Interface mutations in a minibinder against a NadR/Ttd14 AAA domain-containing protein

The starting design was a 67-residue, three-helix minibinder that laid its second helix against a bacterial NadR/Ttd14 AAA domain-containing protein. All structures and binding outcomes described here were computed, not measured.

Target sequence: MSAGEKRVLRVALFGTESTGKSSLAEKLAGHFGEPWSREYVREFWDEHGATIRGGDLDAIARGQVAGEDAAAAQAKRVVFHDTELLTNVLWADLLFPGECPAWVRTEAEARSRRMDVYLLCAADVPFAEDPQRVFRDDVERQRSAALWRRTLEERGLRFVEISGGWAEREARAIAAVAELLAK

Starting binder sequence: SLREDLERYRQNIREALDRGYEVSLSDIAFFILLMENKYPDTEENQALFQEFRETAMEIMREAARRQ

Here is the predicted structure of the unmutated complex.
Amino acid sequence: MSAGEKRVLRVALFGTESTGKSSLAEKLAGHFGEPWSREYVREFWDEHGATIRGGDLDAIARGQVAGEDAAAAQAKRVVFHDTELLTNVLWADLLFPGECPAWVRTEAEARSRRMDVYLLCAADVPFAEDPQRVFRDDVERQRSAALWRRTLEERGLRFVEISGGWAEREARAIAAVAELLAK
Amino acid sequence: SLREDLERYRQNIREALDRGYEVSLSDIAFFILLMENKYPDTEENQALFQEFRETAMEIMREAARRQ
Repeated sequence: MSAGEKRVLRVALFGTESTGKSSLAEKLAGHFGEPWSREYVREFWDEHGATIRGGDLDAIARGQVAGEDAAAAQAKRVVFHDTELLTNVLWADLLFPGECPAWVRTEAEARSRRMDVYLLCAADVPFAEDPQRVFRDDVERQRSAALWRRTLEERGLRFVEISGGWAEREARAIAAVAELLAK
Repeated sequence: SLREDLERYRQNIREALDRGYEVSLSDIAFFILLMENKYPDTEENQALFQEFRETAMEIMREAARRQ
């Protein structure tokens, strides 16, 4: 990229909510003074009587895309996405088997290729620091990280693993983004 | 057993939501994936997974109404 021309760096946060993924996305956006997009399914939930069916997957994915694109359009140097369409495909296939629309799969693959980096948020936060954790078994937490990592690895997608305590995670994520911005 | 693991997870979801913490659809989906890898793919277990999908969504819906 030439010195006089800049494009928006696209950073996706990836992992389960118990890893503090959404909070980290908000903190990164605040630190860099740049926009972020929230996971749309929560907004859909609130607007539709807290009910989600397989037939809603199309509208949820459209909302996710719209939110990502709106945030990217407002960005000057970097945009942070709290989740992205691969995440939608993942939970749709597990919660609503057989119902994920084909276009959502196609769009998820295409959009993942445009992400400059994924921040893979590991599930290694100690139980005492995360009282909302649903599992207590370290094996299950390790398998969680492995499954999310495998999703990215199988696609050859660029990622940085984010782990450790909350302060360490924030510092690591800031450093990773700052390094990419300096290139 | 699968039934016991599913009931324990439902209880943990309810406790987390009652304390005001978030539980995402991805968290629930991931739990299903782990349980599918742990237990054999039998007709009985598939019925337990389907029941779990339905009841987990109801718990999330109830918590949203209270907030």

Along that helix, binder L25, I28, A29 and L33 covered a hydrophobic patch formed by target W91, L94 and L95. Binder D27 hydrogen-bonded to target T16 and the E17 backbone, while binder F30 rested on target L147. Helix 1 met the target loop carrying V134 and F135, and helix 3 reached target W45, L95 and P97. Each variant was made from, and compared with, the incumbent, the best design up to that point.

1. S24A with I28M scored below the incumbent. Binder S24 had only grazed target E17 from the loop before helix 2, whereas I28 had packed against target L95. The variant could not be placed confidently on the target. Losing a hydroxyl near the start of the helix or exchanging a branched side chain for a flexible one could each have been responsible.

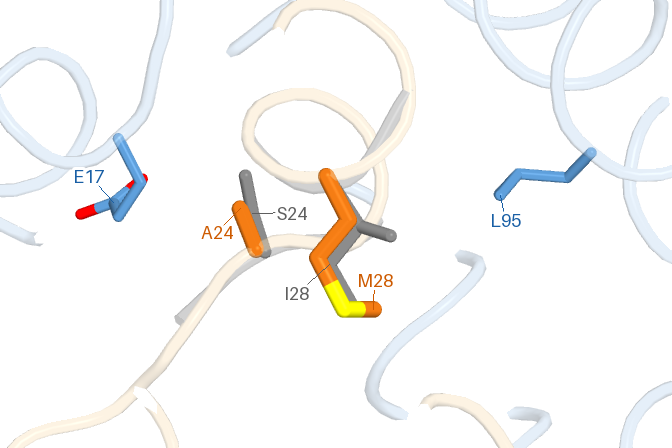
S24A and I28M overlaid on the earlier pose near target E17 and L95, with old side chains gray, new ones orange and target residues blue. These views use one predicted model apiece and draw its polar contacts as dashes; the text follows the consensus of the predictions, so the two can differ.

2. Pairing E36K with R53G also scored below the starting design. Binder E36 had made marginal contact with target L94, but R53 had hydrogen-bonded to the L94 backbone and lain against target L95 and P97. No reliable pose emerged. Glycine cannot supply those side-chain interactions and tends to destabilize helices, although the charge reversal may also have mattered.

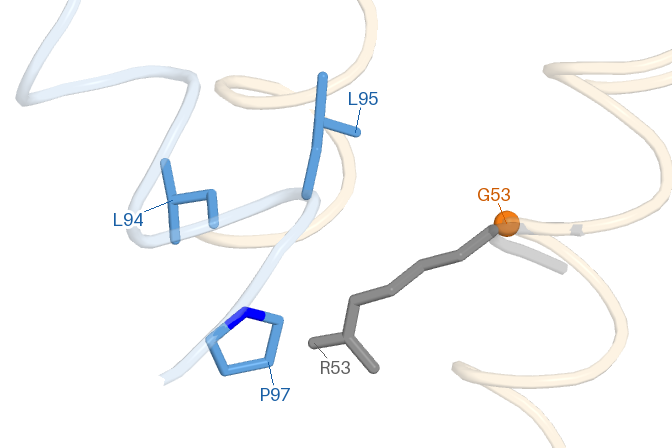
R53G superimposed on the earlier pose, with target L94, L95 and P97.

3. The variant carrying E22Q and L25E scored below the incumbent. Binder E22 had sat near the like-charged target E17, and L25 against target W91 and L95. The new arrangement was uncertain, but placing a carboxylate on that hydrophobic surface plausibly outweighed any relief of repulsion at position 22.

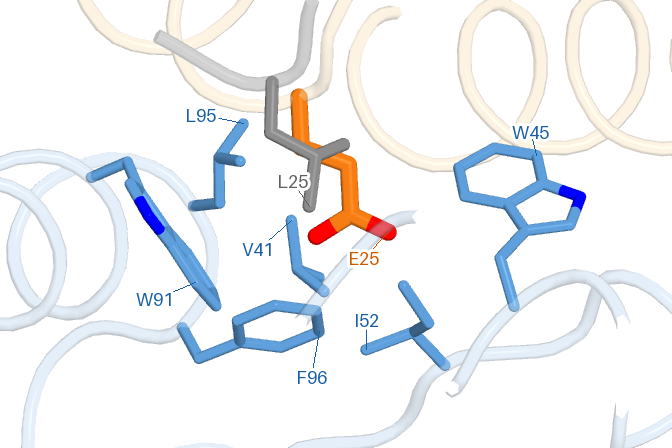
L25E laid onto the earlier pose among target V41, W45, I52, W91, L95 and F96.

4. L25A and L34Q together scored below the incumbent. These binder leucines had supported opposite ends of helix 2, L25 on target W91 and L95, and L34 on target F135, E140 and R143. Both mutations reduced nonpolar surface, a possible explanation that could not be checked without a dependable model of the complex.

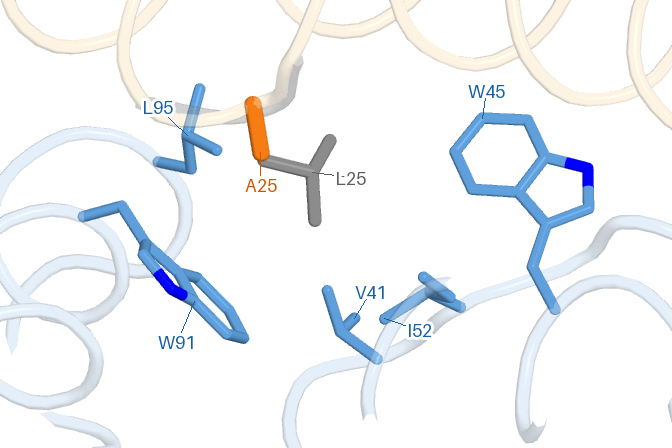
L25A in the frame of the earlier pose, beside target V41, W45, I52, W91 and L95.

5. With A29D and F30Q, the design scored far below the incumbent. Binder A29 had nestled among target W91, L94 and L95, and F30 had touched target L147. The variant's position was unresolved. Aspartate would be costly to bury where a methyl group had fitted, but this pair alone could not separate that cost from the loss of the aromatic ring.

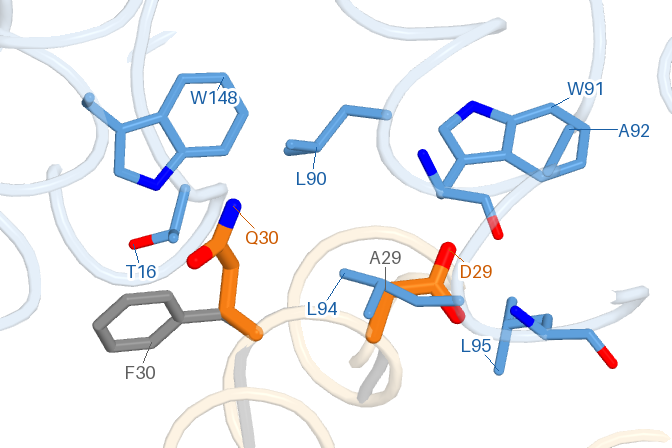
A29D and F30Q overlaid on the earlier pose, with target residues including T16, W91, L94, L95 and W148.

6. E22S combined with M60I scored below the starting design. Serine removed the binder charge near target E17, while isoleucine replaced a methionine that had rested on target W45. No trustworthy contacts were obtained, though a shorter, branched side chain may have followed the tryptophan ring less well.

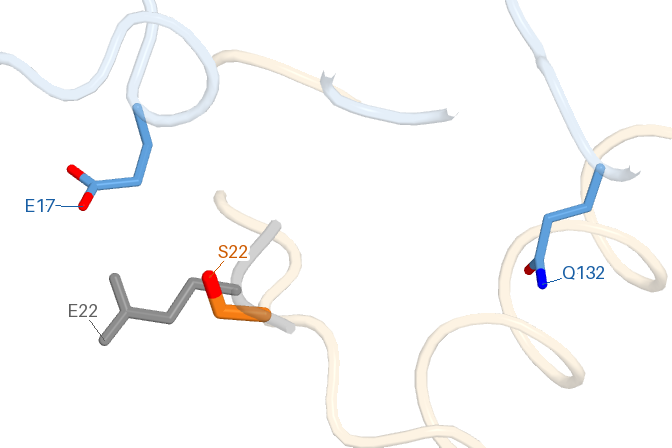
E22S shown with target E17 and Q132.

7. The mutations E36M and M60D scored below the incumbent, which was still the starting design. Binder E36 had been peripheral to target L94, and M60 had covered target W45. Again there was no convincing pose. The declines with both isoleucine and aspartate suggested that methionine suited position 60, although neither was tested alone.

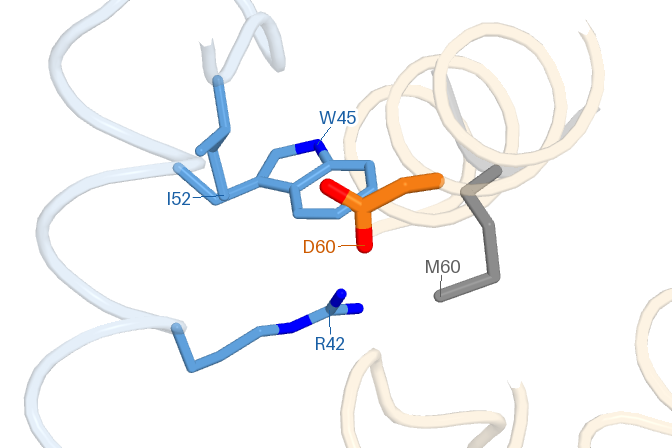
M60D superimposed on the earlier pose near target R42, W45 and I52.

8. F30Q with L33Y scored far above the incumbent, and both mutations were carried forward. Where binder F30 had leaned on target L147, Q30 packed against target T16 and S144 and hydrogen-bonded to S144 and W148. Binder Y33 kept the leucine's contacts with target L94 and L147. Nearby, binder S26 gained contact with target T16 and I32 with target L94, while D27 traded its bond to the target E17 backbone for one to S18. Glutamine appeared to satisfy polar groups that phenylalanine could not, though tyrosine may have shared the credit. Because variant 5 also contained F30Q, A29D became the likelier cause of that decline.

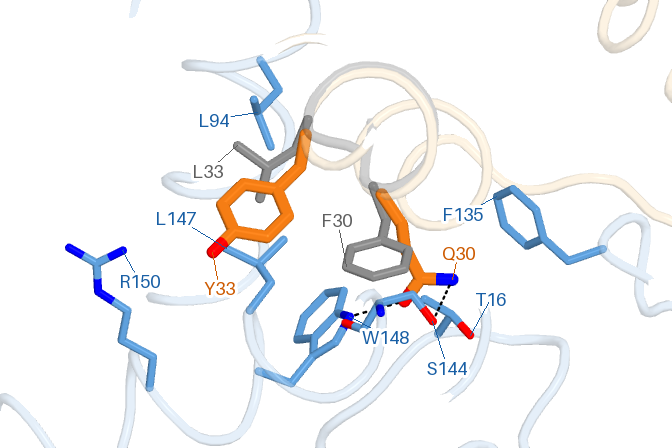
F30Q and L33Y with target T16, L94, F135, S144, L147, W148 and R150.

9. Introducing D27N and Q30M gave a variant that scored below the new incumbent. Binder residue 27 abandoned its hydrogen bonds to target T16 and S18, bonding instead to Q132 and touching V134. Binder M30 lay on target L147 and W148 without the glutamine's hydrogen bonds. A new salt bridge from binder D5 to target R136 apparently did not compensate for dismantling this polar network and losing the contact of binder L25 with target W91.

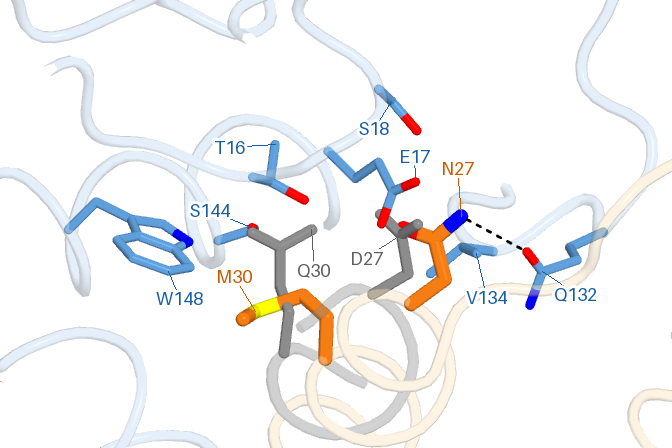
D27N and Q30M with target T16, E17, S18, Q132, V134, S144 and W148.

10. L25I and I32L scored below the incumbent. Binder I25 retained target W91 and L95 and added V41, but L32 only skimmed target L94 and L95, where isoleucine had packed on L94. Binder D27 also lost its bond to target S18, and binder K38 approached the like-charged target R136. Since both mutations exchanged isomers, side-chain shape seemed to matter beyond hydrophobicity.

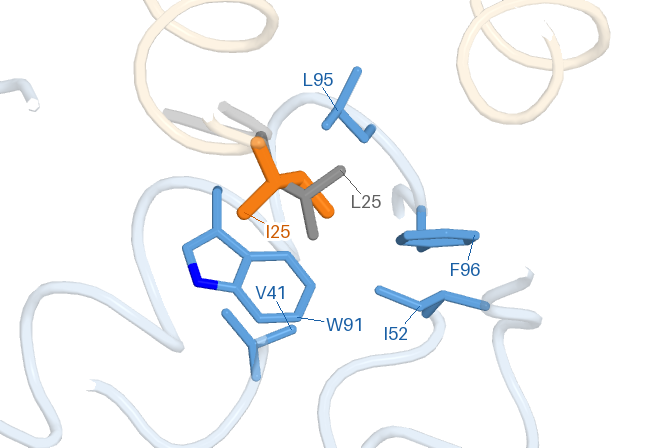
L25I among target V41, I52, W91, L95 and F96.

11. The combination of S24G and M57L scored above the incumbent and replaced it. Binder M57 had by then been resting on target W45, and leucine engaged target F96 instead. Binder G24 remained as peripheral as serine, but the backbones of neighbouring L25 and S26 gained hydrogen bonds to target E17, and binder E22 now packed against E17 without the close approach of their charges. Glycine may have let the loop adjust so that the start of helix 2 could receive the carboxylate, although neither mutation was isolated.

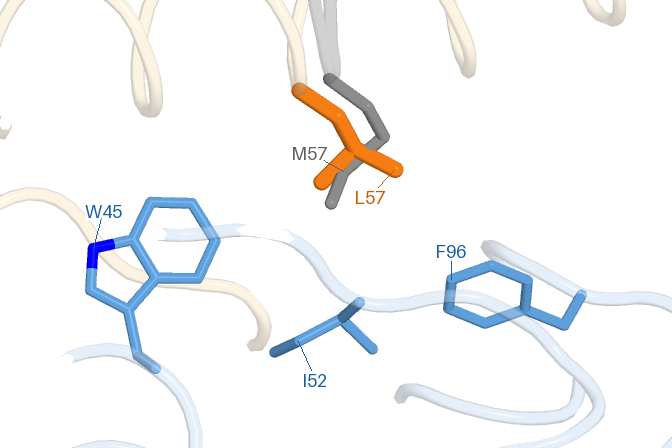
M57L beside target W45, I52 and F96.

12. G24S together with Y33E scored below the incumbent. Binder E33 maintained contact with target L94 and L147 and added a salt bridge to target R150. Restored S24 still only brushed target E17, but the backbone bonds from binder L25 and S26 disappeared, and the charge of E22 again lay close to E17. This reversal supported a role for glycine at position 24, though glutamate between leucines may have carried its own cost.

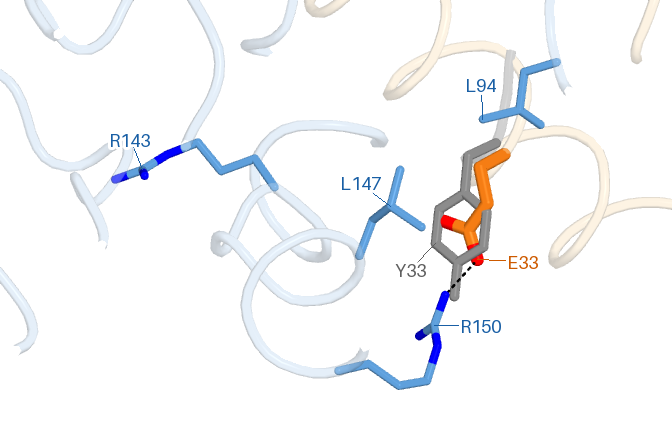
Y33E with target L94, R143, L147 and R150.

13. A29P and L34S left the design scoring far below the incumbent. Binder P29 kept target W91 and L94 and added L95, whereas S34 touched target S144 in place of F135 and R143. Binder E22 lost its salt bridge to target R42, and L25 lost target L95. Proline lacks a backbone amide hydrogen and may have distorted helix 2, compounding the loss of the leucine's packing.

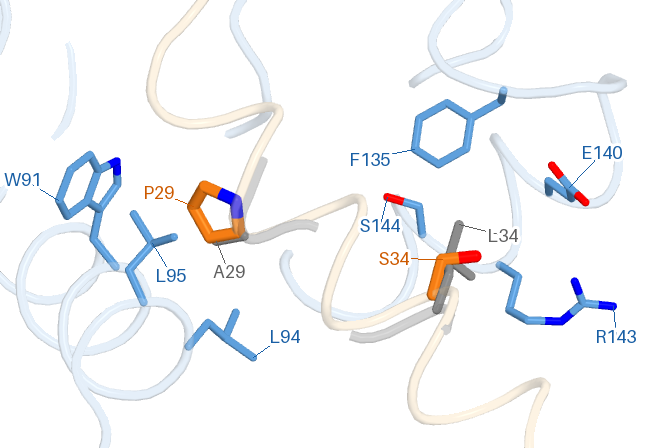
A29P and L34S with target W91, L94, L95, F135, E140, R143 and S144.

14. The variant with R53Y and L57V scored far below the incumbent. Binder Y53 gave up the arginine's bond to the target L94 backbone and its contact with P97, bonding to the I52 backbone and lying against T51, L95 and F96. Binder residue 57 shifted from target F96 to W45 and T51. Further away, binder N12 lost packing on target V134, I28 lost target L95, and E22 lost its salt bridge to target R42. The new helix 3 contacts thus seemed to come at the expense of the wider interface.

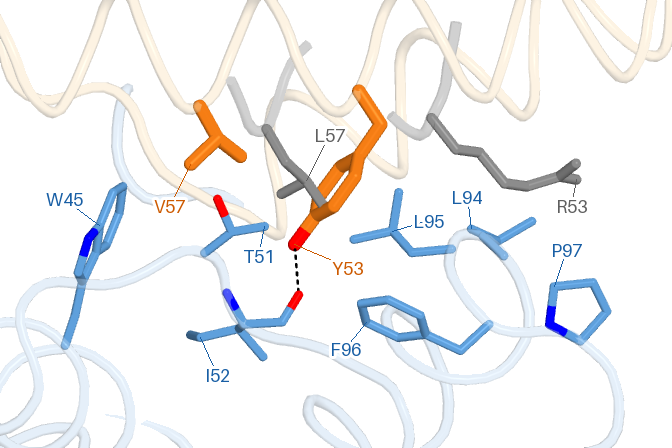
R53Y and L57V with target W45, T51, I52, L94, L95, F96 and P97.

15. D27L with L34Q scored about level with the incumbent and was not adopted. Binder L27 kept contact with target T16 and a backbone bond to E17, shedding both the aspartate's hydrogen bonds to T16 and S18 and its like-charge contact with E17. Those effects may have cancelled. Binder Q34 left target F135 and R143 and only grazed R141, Q142 and S144, and the contacts did not explain why this was tolerated. The result tentatively pointed to L25A as the more damaging mutation in variant 4.

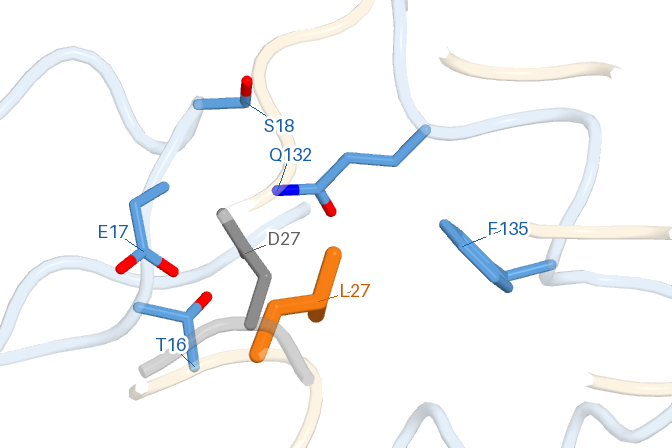
D27L near target T16, E17, S18, Q132 and F135.

The best design overall was variant 11, carrying S24G, F30Q, L33Y and M57L. It scored far above the starting design, and its interface was predicted with confidence.

Final binder sequence: SLREDLERYRQNIREALDRGYEVGLSDIAQFIYLMENKYPDTEENQALFQEFRETALEIMREAARRQ

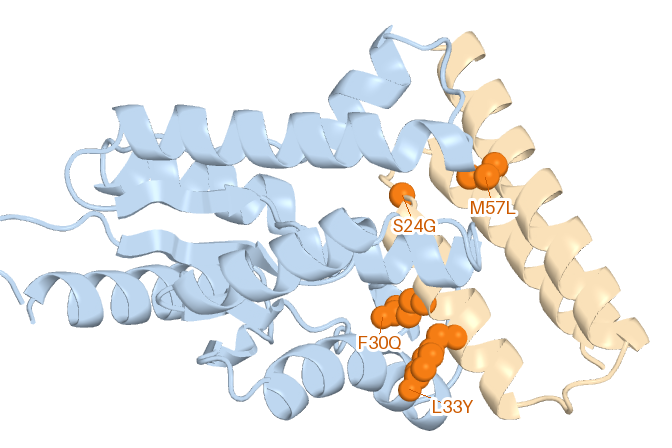
The final complex, with the target pale blue, the binder pale orange and the side chains that differ from the start as orange spheres.

Because mutations came in pairs, preferences at single positions remained inferences. The predictions favored a binder whose second helix covered target W91, L94 and L95 with nonpolar side chains of particular shape: leucine at 25, isoleucine at 28 and 32, and a small alanine at 29. Beside that patch, they favored glutamine at 30, reaching target T16, S144 and W148, together with tyrosine at 33 against target L94 and L147. Glycine at 24 accompanied backbone hydrogen bonding to target E17. On helix 3, the preferred set was arginine at 53 for the target L94 backbone, leucine at 57 for F96 and methionine at 60 for W45. Binder positions 27 and 34 tolerated one joint replacement and appeared less strict. The predictions argued against acidic residues at 25, 29, 33 or 60, against proline at 29 or glycine at 53, and against trading the hydrogen bonds of binder Q30 or R53 for hydrophobic packing.